Minibinder design against a Pseudomonas phage tail assembly chaperone

The target was a phage tail assembly chaperone from Pseudomonas, possibly a single domain of it. Its binding site centered on a beta strand and nearby loops.

Target sequence: MTEINENQETPFCKLCMTPDGSYLGMFCGGDPAVDWIIAPSTPPDSRQKWDFVNEAWLPVVLTNAELLEHNSKLLSNLTGEAIAQRTALTNRVATIKSAIRLDIAEAAEVAELPVREDQLVSWEKYVIYLGRVTQQPGFPASIDWPSPPDPAPIP

Starting minibinder, 80 residues: SSEEEIEELEEEAEELEATVQMLASEIAKQIAFLMELEEEGDEDDKEKIKQLMEIIKANAKHLLKYVDKYKEVKKKLKKQ

The binder's first and second helices lay against the strand formed by target Leu24, Gly25, Met26 and Phe27. However plausible, the structures and binding effects described here were computed, not measured.

Step 1 modeled F33Y with E54N, which appeared to leave binding unaffected, and the starting design was kept. In the binder's first helix, Tyr33 rested on target Ser46 and Arg47 as phenylalanine had, adding a hydrogen bond to the Ser46 backbone without evident benefit. In its second helix, position 54 still only grazed target Trp36.

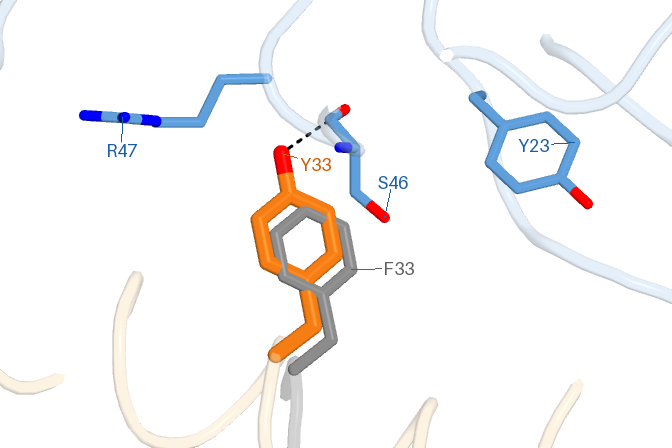
F33Y, with the old side chain gray, the new one orange, and target Tyr23, Ser46 and Arg47 blue. Only one of the repeated predictions is pictured each time, with dashes for its possible hydrogen bonds; a bond that most other predictions lack is treated as absent in the text.

In step 2, the A18N and I55P variant lost much of the starting design's predicted binding strength. Binder Ala18 had made no lasting contact, but Ile55 had nestled against target Leu24, Phe27 and Trp36. The variant could not be placed reliably, perhaps because proline covered this hydrophobic patch poorly and distorted the second helix.

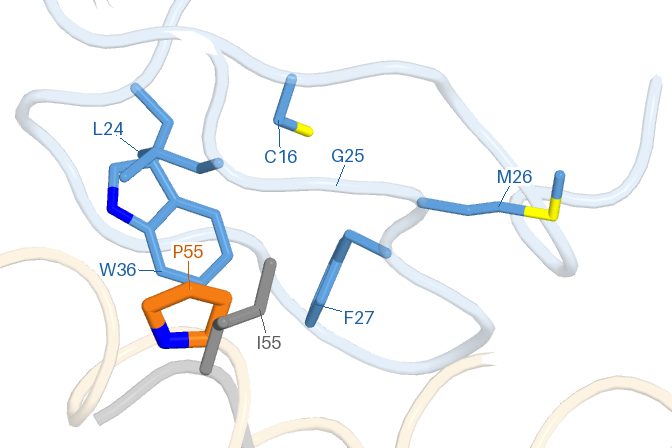
I55P with target Leu24, Phe27 and Trp36.

Step 3, F33L with I55V, was predicted to be strongly destabilizing for binding. No dependable binding arrangement emerged. Both substitutions kept hydrophobic character while shrinking a contacting side chain, suggesting that size or shape mattered at one or both positions.

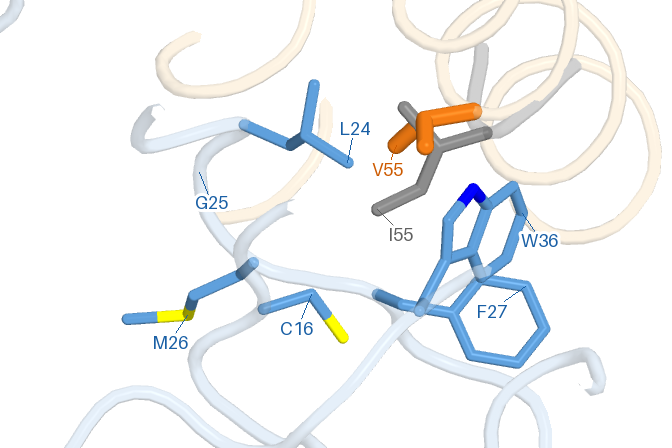
I55V with target Leu24, Phe27 and Trp36.

Step 4 modeled E36W with N59E, which appeared to impair binding severely. Binder Glu36 had no regular partner, whereas Asn59 had hydrogen-bonded to the backbone of target Met26 and Cys28 and leaned on Phe27. Glutamate cannot donate hydrogen bonds as an amide does, which may explain why the binder's placement became uncertain.

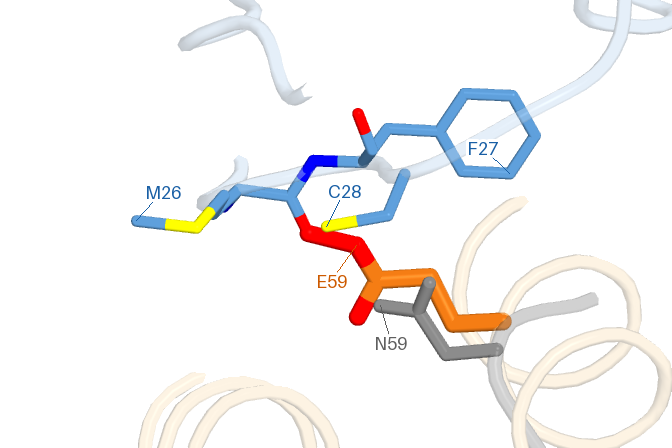
N59E with target Met26, Phe27 and Cys28.

In step 5, the computed interaction of the Q51T and H62D variant was far weaker than that of the starting design. Binder Gln51 had touched target Thr18 and Leu24 and hydrogen-bonded to Trp36, while binder His62 had met target Phe27 and Gly29. No convincing complex formed, possibly because threonine lacked reach or aspartate brought charge to a nonpolar surface.

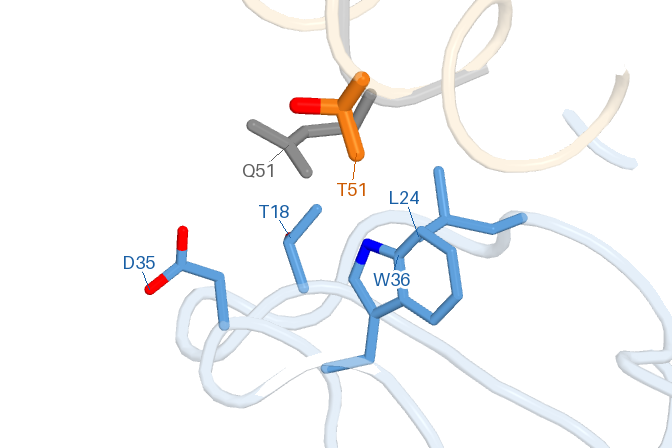
Q51T laid onto the earlier design's pose, with target Thr18, Leu24 and Trp36.

For step 6, E26K with E40M, the predicted verdict was a large destabilization of binding. The binder sat differently, and neither new residue held a contact. Binder Glu40 had been peripheral, so the likelier cause lay at Glu26, which had accepted a hydrogen bond from the backbone of target Met26, something a lysine side chain cannot do.

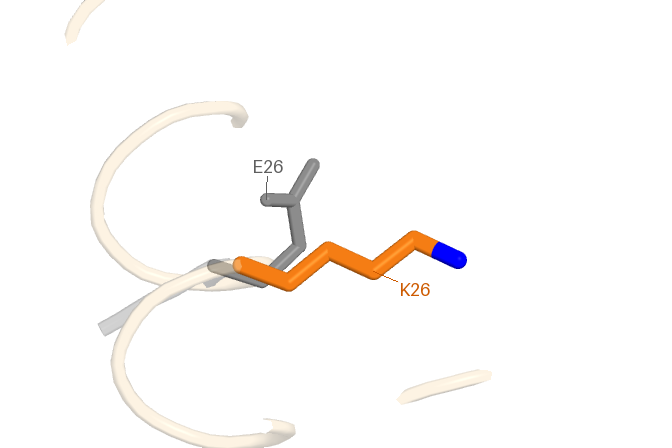
E26K, with the old binder laid onto the new pose.

Step 7 modeled A58G with H62V, which appeared to enhance binding and gave the best design so far. In the second helix, Gly58 gave up most of alanine's contact with target Phe27, and Val62 met target Cys28 instead of Phe27 and Gly29. Binder Glu12 now touched target Glu9 and binder Glu15 drew near it, despite their shared negative charge. Smaller side chains may have let the helices settle differently, but the contacts did not clearly explain the gain.

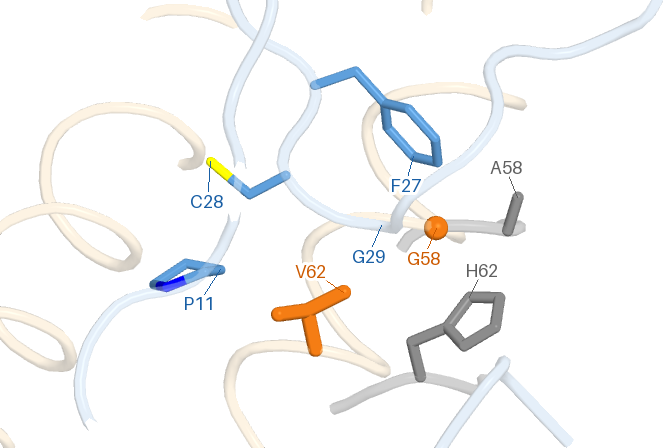
H62V and A58G with target Pro11, Phe27, Cys28 and Gly29.

In step 8, the E40Q and D45N variant roughly kept the predicted strength of the best design so far and was not adopted. Binder Gln40 removed a like-charge pairing with target Glu66 and only brushed Arg47, while binder position 45 had no persistent contact either way. These outlying charges seemed to matter little.

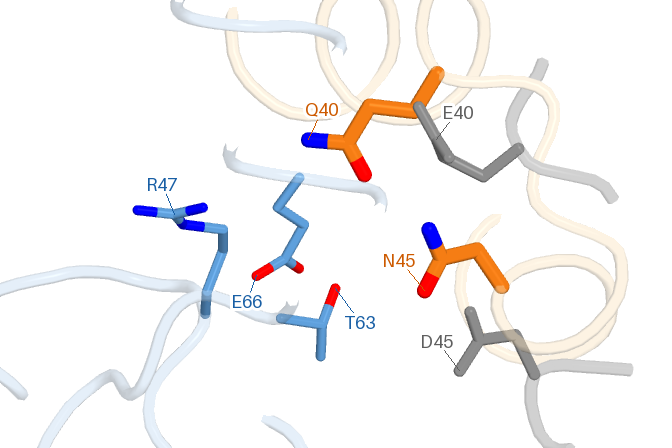
E40Q and D45N with target Arg47, Thr63 and Glu66.

Step 9, K48Y with E54I, was predicted to stabilize binding, and both substitutions were carried forward. Binder Tyr48 retained lysine's contact with target Ser22 and its bond to the Ser46 backbone, adding packing against target Tyr23 and Leu24 and a bond to the Tyr23 backbone. Binder Ile54 lay against target Trp36, which glutamate had hardly reached. Either side chain could have helped by burying more nonpolar surface.

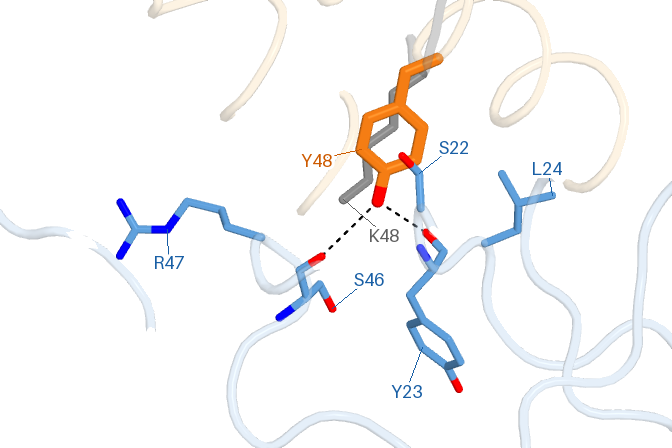
K48Y with target Ser22, Tyr23, Leu24 and Ser46.

Step 10 modeled M22L with E26L, which appeared to impair binding. In the first helix, Leu22 lost methionine's contacts with target Met26 and Cys28, and Leu26 still touched target Met26 but could not hydrogen-bond to it. Binder Gln30, Gln51 and Val62 also lost contacts, suggesting a wider loosening.

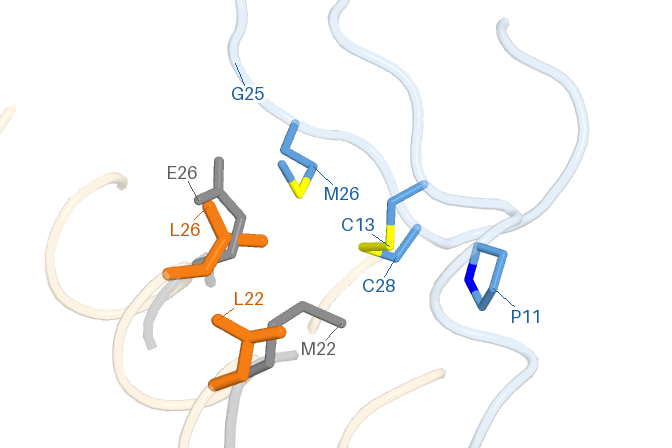
E26L and M22L with target Gly25, Met26 and Cys28.

In step 11, the M22D and E26L variant lost a great deal of predicted strength against the best design so far. The same contacts disappeared as in step 10, so they did not explain the larger drop. The two variants differed only at binder position 22, where a charged aspartate probably suited the nonpolar surroundings less than leucine.

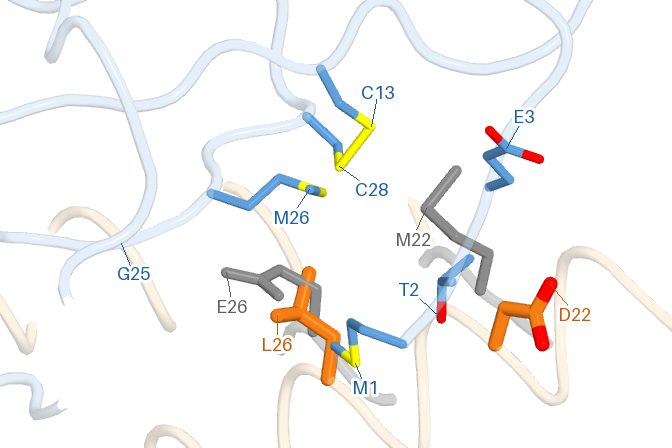
E26L and M22D with target Glu3, Cys13, Met26 and Cys28.

Step 12, T19S with L23A, was computed to be about neutral for binding and was not kept. The smaller first-helix residues largely let go of target Pro11 and Cys28, respectively. Rearrangement may have compensated, as binder Val62 picked up target Phe27 and Gly29, and binder Met22 traded target Met26 for Cys13.

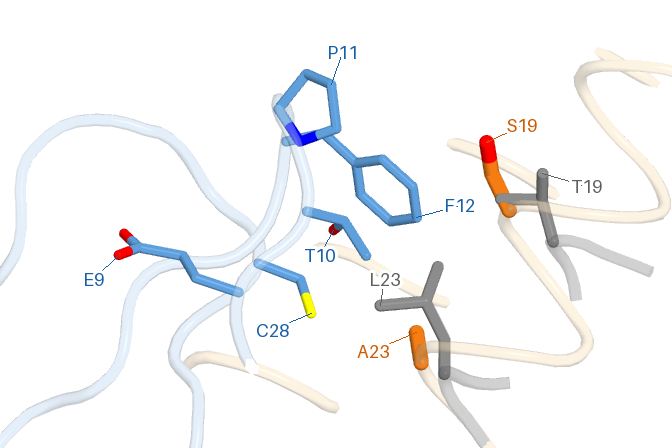
T19S and L23A with target Glu9, Pro11 and Cys28.

Step 13 modeled Q51S with N59F, which appeared to impair binding greatly. The binder shifted to another arrangement in which neither position engaged the target. As in steps 4 and 5, losing the amides was a plausible cause: serine was probably too short to reach target Trp36, and a phenylalanine ring could not replace the bonds to the target backbone.

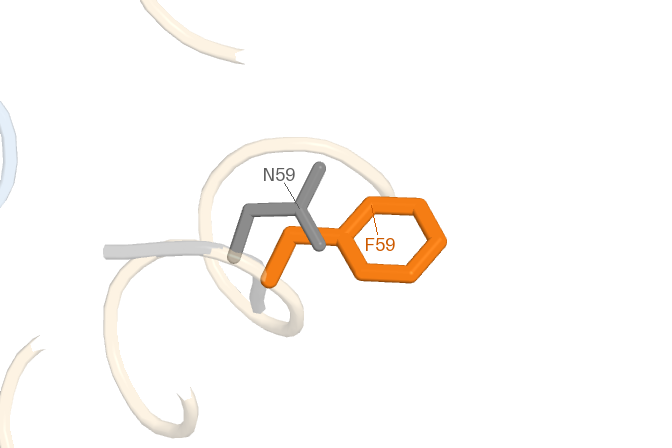
N59F, with the old binder laid onto the new pose.

In step 14, the predicted interaction of the Q30N and Y48F variant was weaker than that of the best design so far. Binder Gln30 had reached from the first helix to bond with the backbone of target Leu24 and Met26, but the shorter asparagine only skimmed the strand. Binder Phe48 preserved the ring packing but, lacking a hydroxyl, lost the bonds to target Tyr23 and Ser46. Either loss could have been responsible.

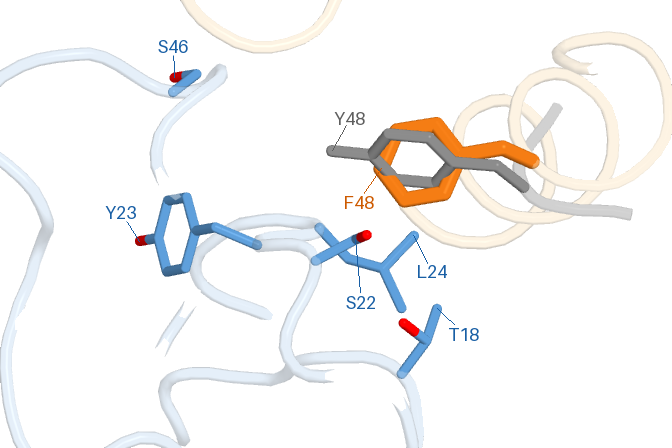
Y48F with target Thr18, Ser22, Tyr23, Leu24 and Ser46.

Step 15, Q51M with Y66F, was predicted to destabilize binding. Binder Met51 still touched target Thr18 and Leu24 but made no hydrogen bond to Trp36. Farther along the second helix, Phe66 stayed against target Glu9 and Pro11 but lost tyrosine's bond to the Asn7 backbone. Nonpolar contact apparently did not make up for the missing bonds.

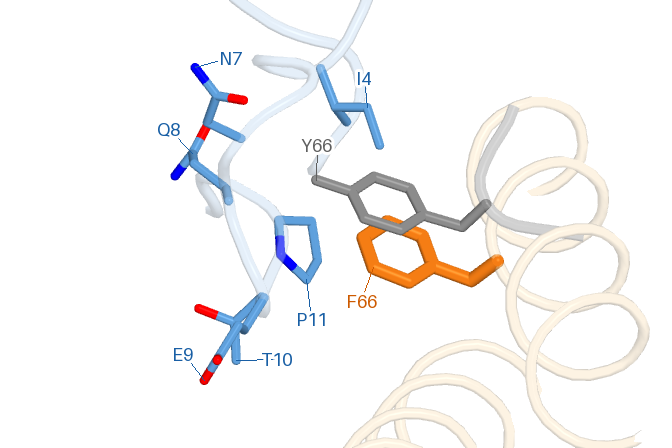
Y66F with target Ile4, Asn7, Glu9 and Pro11.

Step 16 modeled E40W with G58I, which appeared to weaken binding. Binder Trp40 and Ile58 turned glancing contacts with target Arg47 and Phe27, respectively, into fuller ones. However, binder Met22 came off target Met26 and Cys28, and binder Gln51 came off target Leu24, so the added bulk may have propped the interface apart.

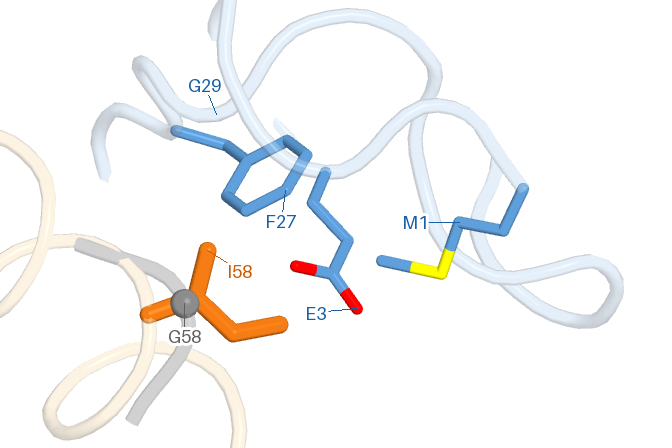
G58I with target Met1, Glu3, Phe27 and Gly29.

In step 17, the Q30M and L52R variant lost predicted strength against the best design so far. Binder Met30 lay on target Gly25 and Met26 without glutamine's backbone bonds. Binder Arg52 kept leucine's contact with target Leu24 and bonded to the Tyr23 backbone. That gain was apparently too small, particularly as binder Glu26 and Tyr48 lost their bonds to target Met26 and Ser46, respectively.

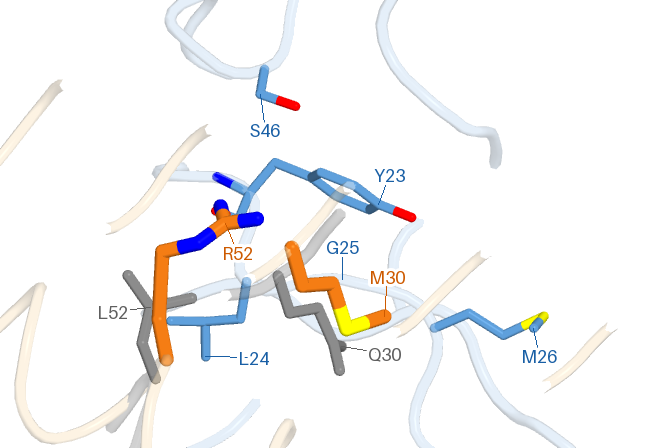
Q30M and L52R with target Tyr23, Leu24, Gly25 and Met26.

The best design overall came from step 9. It carried K48Y, E54I, A58G and H62V, had a confidently modeled interface, and was predicted to bind far better than the start.

Final sequence: SSEEEIEELEEEAEELEATVQMLASEIAKQIAFLMELEEEGDEDDKEYIKQLMIIIKGNAKVLLKYVDKYKEVKKKLKKQ

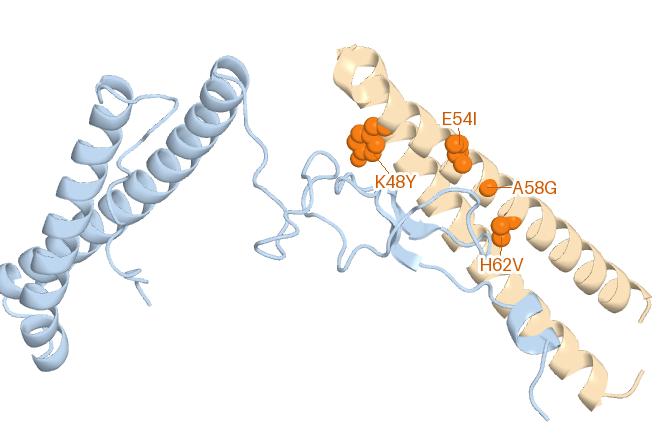
The whole final complex, with the target pale blue, the binder pale orange and the side chains that differ from the start as orange spheres.

The predictions favored a binder that hydrogen-bonded to the target backbone from Leu24 to Cys28 through polar side chains of suitable length, here Glu26, Gln30 and Asn59. They also favored an amide at binder position 51 for target Trp36, and tyrosines at binder positions 48 and 66, combining ring packing with backbone bonds. Nonpolar support came from binder Met22 against target Met26 and Cys28, and from binder Leu52, Ile54 and Ile55 over the patch of target Leu24, Phe27 and Trp36. An aromatic ring at binder position 33, glycine at 58 and valine at 62 completed the preferred surface.

Because substitutions came in pairs, most single-position preferences remained inferences. Within that limit, the predictions argued against shortening the binder's hydrogen-bonding side chains or making them nonpolar, reversing the charge at 26, placing acids at 22, 59 or 62, putting proline or valine at 55, and adding bulk at 58.